# Tuning a nanobody against an archaeal CBS domain protein

The target is a CBS domain-containing protein from a Candidatus Bathyarchaeota archaeon. The site on it combines strands, neighbouring loops and part of a helix, mixing hydrophobic and charged side chains.

Target sequence: MEIRKIMVKKVKTVPMDTSVQKAVKIMNKNRINCLVVTYDERIAGIITERDLLERVLEKGKDPKETAVSEIMTRQVLVGKPTMELVEASKFMFEKKVKKLPIMEKNRLVGIVTLTDIARATCVDEETMKLIKQLSNMHTV

The binder is a nanobody (VHH) of 112 residues.

Starting sequence: EVQLVESGGGLVQAGGSLRLSCVASGITIKNNILAWYRQPPGNERDWVATIARKLITYADSVKGRFTVSRDNAKNTLYLQMNSLEPEDTATYYCWDNNNQIWGQGTLVTVSS

Co-folded model of the target and the binder:
Amino acid sequence: MEIRKIMVKKVKTVPMDTSVQKAVKIMNKNRINCLVVTYDERIAGIITERDLLERVLEKGKDPKETAVSEIMTRQVLVGKPTMELVEASKFMFEKKVKKLPIMEKNRLVGIVTLTDIARATCVDEETMKLIKQLSNMHTV
Amino acid sequence: EVQLVESGGGLVQAGGSLRLSCVASGITIKNNILAWYRQPPGNERDWVATIARKLITYADSVKGRFTVSRDNAKNTLYLQMNSLEPEDTATYYCWDNNNQIWGQGTLVTVSS
């Protein structure tokens, strides 16, 4: 089964020059905990709630005057939509990433999480129930 | 063959200046997201600055002292480093985000 079949296709993105304040509003409005940062449809980075805590709040930066490009995670590993689920999960595990943007011909076409892969490969009802509960948990 | 080659590193006294170069071959850097990183001895590689076509951003530790620029005709990325401090001692790497490649690095040593 290819990643294309399970990936989230409507990926929320912002340009590199977007303010942290605006990025946070988008994250809250869409109830997402990360946002893909782009330039000319290329992935420039990802911002996470952890980035906001460590690089905005802890540093005392003004969210209205700080661009996402100043605080984003910049080494973004990407996958292809033709990757098999096992291949993608192994790659994400080995590289210690929880979220994998999916690129096709230099275009962002989706995003997948380890939880999404686990859900799609689980055939056991008890395990699927646990995965659903974990995907709904407030993470720390 | 796609390659980034840094140069311009060396030994400099505190308060001094250096200009690093990163020459690209096998690719055109004109529209790419490019960056400088540095790795201090015994430490992780840290982000220094990023340049896209119209957007330039700097790490707080180098704002006002370092300037990144690009010469598209020479296919070269530059880092002008002024008011150097011993804490700026590191191996400096260029990075092309679009092609996901690193240069080999150039060592900068700032003595007190």

All structures and binding effects here are computed, and none is measured in a laboratory. Numbering is sequential along each chain and follows no antibody scheme.

In the starting model, the binder's CDR1 and CDR2 loops meet at target Y39, and CDR2 also reaches M16, D40 and E70. CDR3 contacts target R42, I43 and Q75, while the framework adds contacts to K61, E70, R74 and Q75. Each round mutates the template, meaning the best binder so far.

## Round 1: I33→K/T50→Y/A52→N/K54→T

The predicted binding call for I33→K/T50→Y/A52→N/K54→T is a large loss. In the template, binder I33 rests against target Y39 and A44. Binder A52 also touches Y39, binder K54 makes a backbone hydrogen bond to it, and binder T50 grazes target M16 and R74.

The mutant cannot be placed reliably. Added charge and bulk may disrupt the fit around target Y39, but no single mutation can be blamed. The template stays.

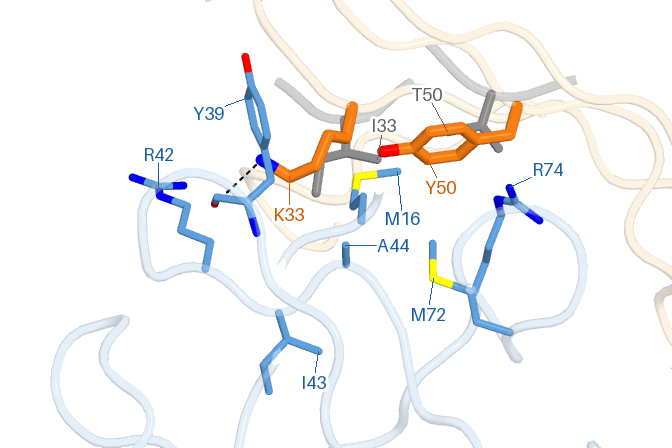
I33→K and T50→Y near target M16, Y39, A44 and R74, with old side chains gray, new ones orange and target residues blue. The close-ups each come from a single predicted structure, whose polar contacts are dashed; the text follows the consensus of the predictions, so the two can differ.

## Round 2: I33→V

Judged against the template, I33→V confers greatly diminished predicted binding. Valine is still hydrophobic and branched, just one carbon smaller, yet no dependable binding arrangement emerges. The full reach of isoleucine toward target Y39 and A44 seems to matter, and binder I33 is retained.

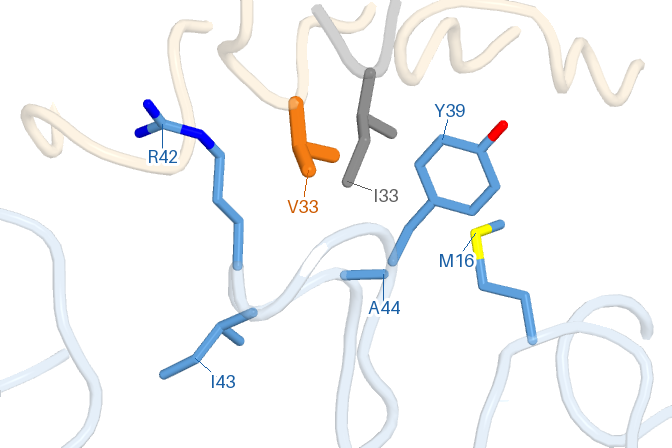
I33→V beside target Y39, R42 and A44.

## Round 3: T57→V

The prediction for T57→V places it above the template. In CDR2, threonine lies against target E70, whereas valine meets both S69 and E70 on the helix. Elsewhere, binder W102 loses its contact with target Q75.

Replacing a hydroxyl with a methyl preserves the shape and plausibly gives a surface that is easier to bury against the helix. This design becomes the template.

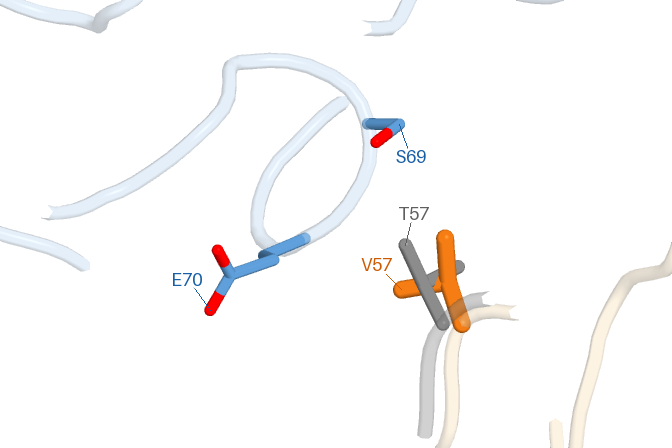
T57→V beside target S69 and E70.

## Round 4: N97→D

As a result of N97→D, predicted affinity is lost. Binder N97, in CDR3, hydrogen-bonds to the backbone of target I43. Aspartate trades this for a salt bridge and a backbone hydrogen bond with target R42.

An asparagine side chain can donate a hydrogen bond, which a charged aspartate cannot, and the original bond appears to be worth more than the new charge pair. The template keeps N97.

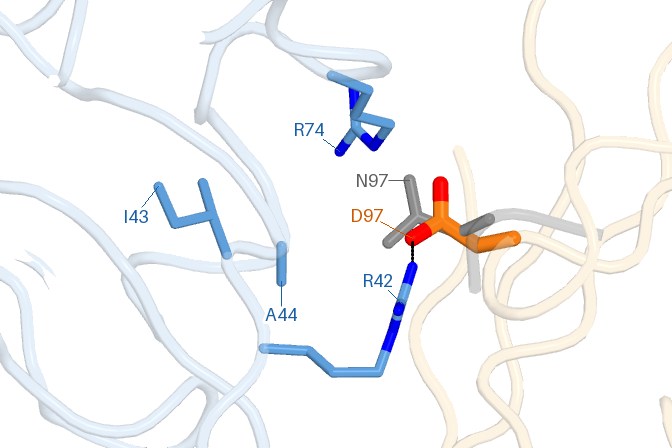
N97→D beside target R42, I43 and A44.

## Round 5: R53→Y/L55→I/N97→K/N98→D

The short version for R53→Y/L55→I/N97→K/N98→D: much worse binding is expected. Binder Y53 stays against target Y39 but lacks arginine's salt bridge to target D40. Binder I55 touches target M16, as leucine does. Binder K97 leans on target A44 and gives up the bond to I43.

Target R42 gains a salt bridge from binder D98 and a backbone hydrogen bond from binder N31, but these do not compensate. Round 4 makes position 97 a suspect, although it is not isolated here. The set is dropped.

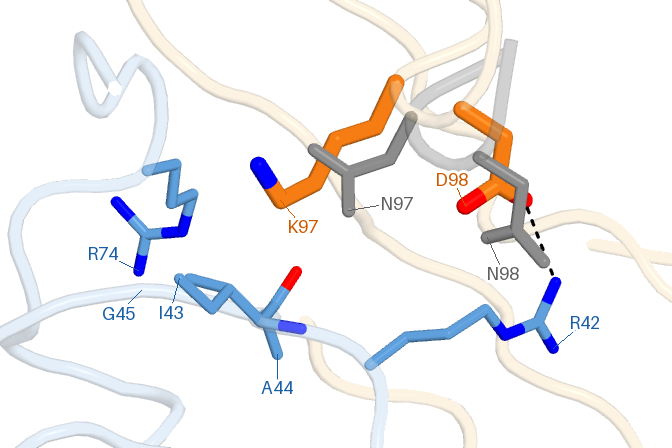
N97→K and N98→D near target R42, I43 and A44.

## Round 6: W95→L

For W95→L, the computed binding call is a loss. Either side chain at this CDR3 position only brushes target Q75, so the direct contact explains little. Elsewhere, binder I33 loses touch with target Y39, and binder K63 is no longer near the like-charged target K61. Tryptophan may help position the binding surface, and it stays.

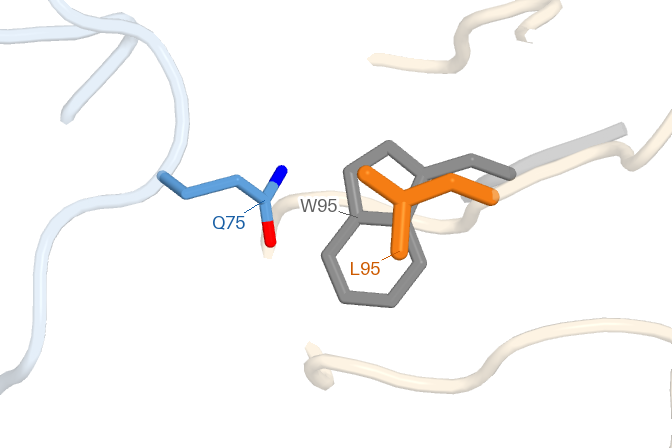
W95→L beside target Q75.

## Round 7: T50→E/R53→M/L55→W/V57→Q

Compared with the template, T50→E/R53→M/L55→W/V57→Q confers far weaker modelled binding. These CDR2 mutations put a charge near target M16, remove the salt bridge to D40, enlarge the leucine that meets M16, and make the valine facing S69 and E70 polar. With no trustworthy complex to inspect, their effects cannot be separated. None carries forward.

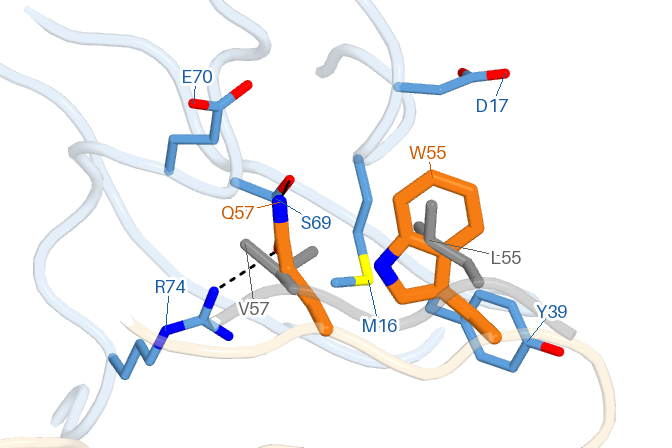
L55→W and V57→Q near target M16, D17, S69 and E70.

## Round 8: T50→I

Modelling of T50→I places it far below the template. Threonine only skims target M16 and R74, while isoleucine settles against M16. Binder Y37 and W102 also gain packing with target Q75, and binder K63 is no longer close to target K61.

These changes look favorable and do not explain the loss, a reminder that added contact need not mean a better design. T50 stays.

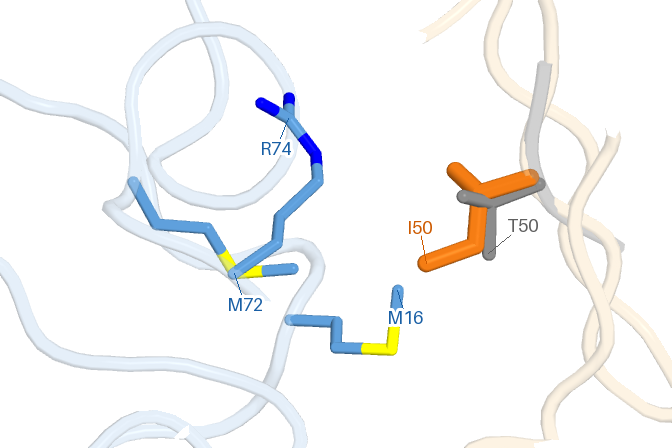
T50→I beside target M16, M72 and R74.

## Round 9: N97→L

With N97→L, a great deal of predicted affinity is lost. Leucine is roughly the size of asparagine, but its side chain cannot hydrogen-bond to the backbone of target I43. The mutant's placement is uncertain, so the importance of the missing amide remains an inference, consistent with round 4. The template is unchanged.

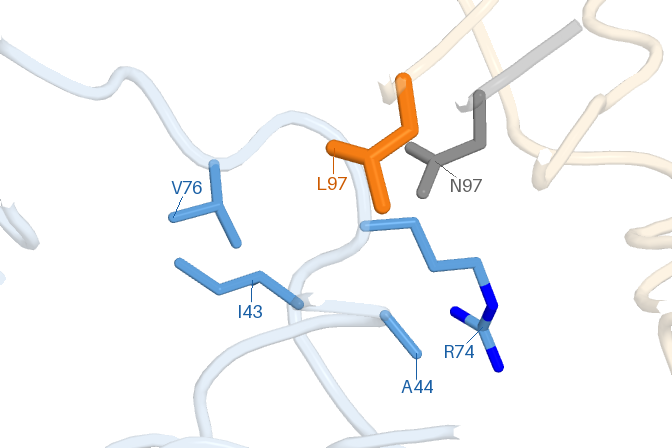
N97→L near target I43, A44 and V76.

## Round 10: I33→L/A52→I/V57→M/N97→L

In short, I33→L/A52→I/V57→M/N97→L is predicted to bind much worse. In the template, these positions engage target Y39, I43, A44, S69 and E70. The mutant sits on a different surface: binder L33 meets target F93, I52 meets target A118, M57 meets target V86, S89 and F93, and L97 meets target L114.

The move may reflect a poor fit at the original site, and the mutations are discarded.

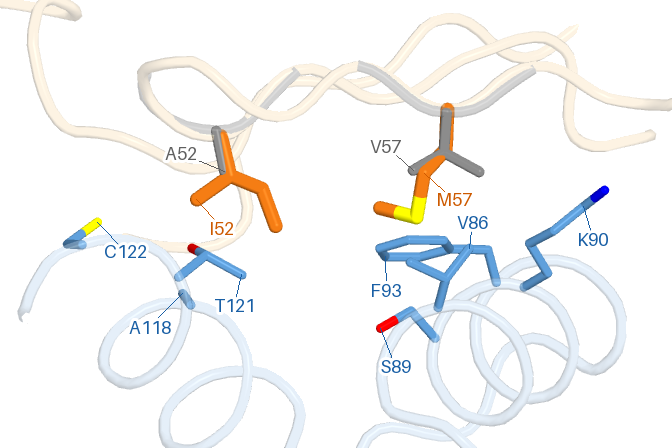
V57→M and A52→I near target V86, S89, F93 and A118, with the old binder laid onto the new pose.

## Round 11: R53→D

The predicted binding call for R53→D is essentially no change. Arginine lies against target Y39 and forms a salt bridge with target D40. Aspartate loses the bridge but keeps the Y39 contact and adds a hydrogen bond to it.

Either the new bond offsets the loss, or the bridge contributes little. The template keeps R53.

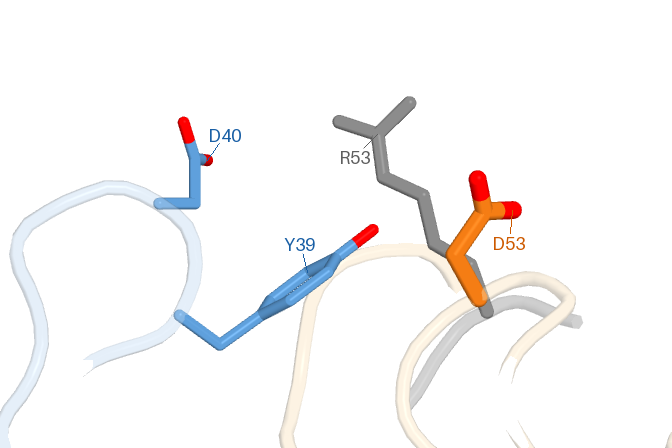
R53→D beside target Y39 and D40.

## Round 12: K30→S/R53→G/L55→Y/N98→D

Judged against the template, K30→S/R53→G/L55→Y/N98→D confers improved predicted binding. Where binder L55 touches target M16, tyrosine spreads across M16, D17 and S69 and hydrogen-bonds to S69. A ring with a polar tip plausibly suits this mixed patch.

Binder D98 keeps asparagine's contact with target R42 and adds a salt bridge, while binder N31 gains a backbone hydrogen bond to R42. Binder G53 gives up the bridge to target D40 and most contact with Y39. Position 30 makes no lasting contact before or after.

Y55 and D98 are plausible contributors, but neither is isolated, and the same R42 gains accompany a loss in round 5. All four mutations join V57 in the new template.

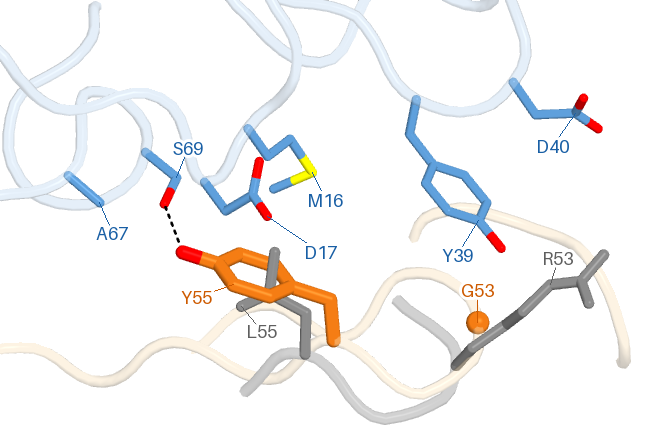
L55→Y and R53→G near target M16, D17, Y39, D40 and S69.

## Round 13: I33→Y/T50→V/A52→F/W95→Q

The computation puts I33→Y/T50→V/A52→F/W95→Q far below the template. Large rings replace binder I33 and A52, both of which touch target Y39, and may crowd it. The binder also loses the threonine hydroxyl near target M16 and the tryptophan against target Q75. No convincing complex emerges to distinguish these possible causes, and the template stands.

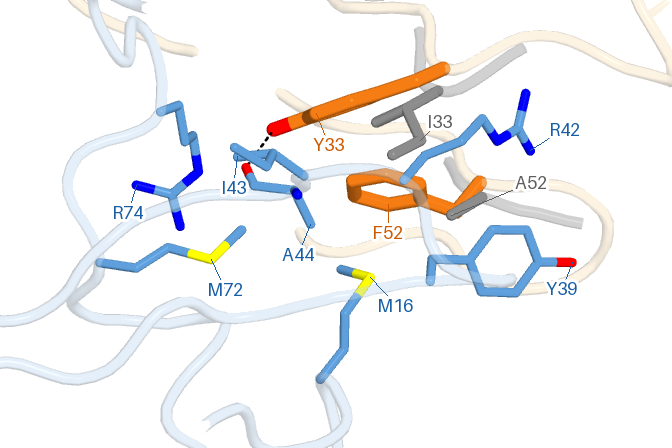
I33→Y and A52→F near target M16, Y39 and A44.

## Round 14: N97→I

As a result of N97→I, modelled affinity falls sharply. Isoleucine nestles against target I43 and A44 in place of the hydrogen bond to the I43 backbone.

The effects spread. Binder I33 exchanges target Y39 for R42, binder Y37 shifts its hydrogen bond to the backbone of target Q75, binder A52 picks up target M16, and binder Y55 loses its bond to target S69. Asparagine may therefore help align the whole interface, and it is retained.

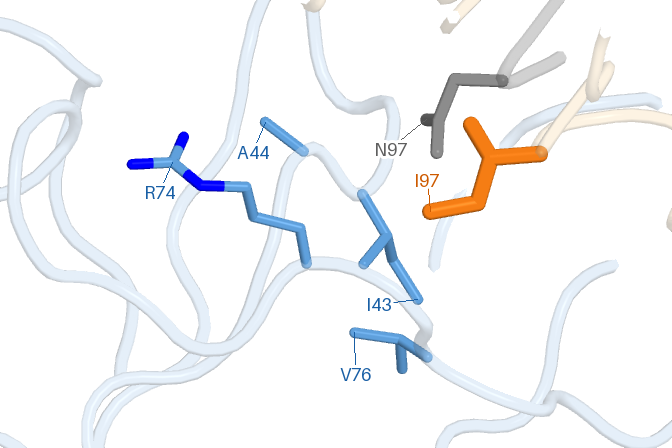
N97→I beside target I43, A44 and V76.

## Round 15: I56→K

The short version for I56→K: likely no change in predicted binding. Although it sits between the interface residues Y55 and V57 in CDR2, neither side chain makes a persistent target contact. It probably points away from the site, and the mutation is not adopted.

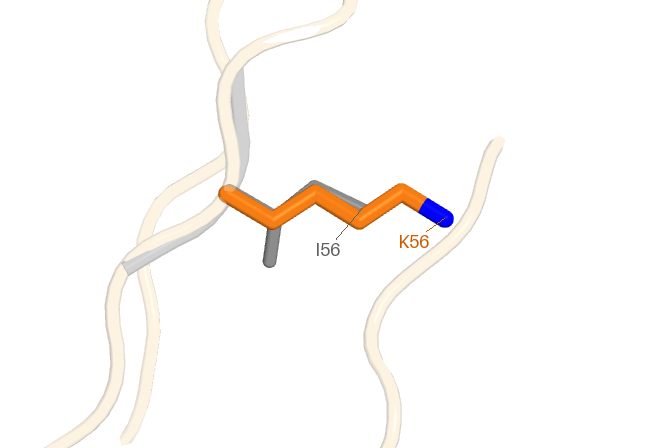
I56→K, with no target residue close enough to be drawn.

## The final design and what the predictions favor

The best design is the round 12 template, which carries K30→S/R53→G/L55→Y/T57→V/N98→D. It is predicted to bind far better than the start, and its interface is modelled with confidence.

Final sequence: EVQLVESGGGLVQAGGSLRLSCVASGITISNNILAWYRQPPGNERDWVATIAGKYIVYADSVKGRFTVSRDNAKNTLYLQMNSLEPEDTATYYCWDNDNQIWGQGTLVTVSS

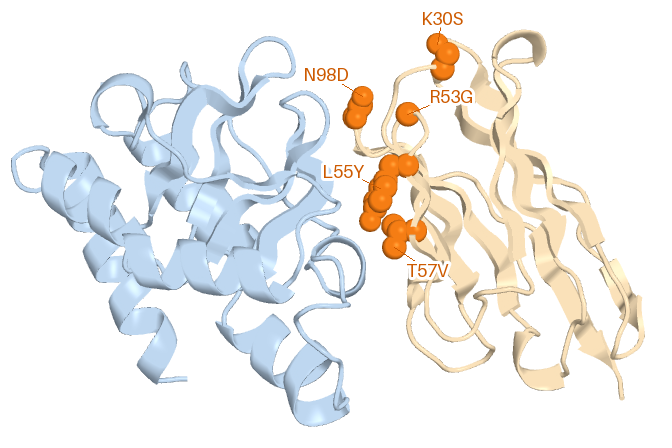
The whole final complex, with the target pale blue, the binder pale orange and side chains that differ from the start as orange spheres.

The predictions favor keeping binder I33 against target Y39 and A44, and the amide of binder N97 at the backbone of target I43. They also favor binder T50 and W95, for less evident reasons. A small binder residue at 52 seems prudent, though it is never changed alone. Framework residues Y37, W47, D60 and K63 contact target Q75, R74, K61 and E70 respectively, but their importance is untested.

Against target S69 and E70, the predictions prefer a compact hydrophobic valine at binder position 57. Tyrosine at 55 and aspartate at 98, the latter facing target R42, are favored as part of a combination. Binder positions 53 and 56, and possibly 30, appear tolerant.

The predictions argue against shortening binder I33, putting isoleucine at 50 or leucine at 95, and trading the N97 hydrogen bond for either a charge pair or hydrophobic contact.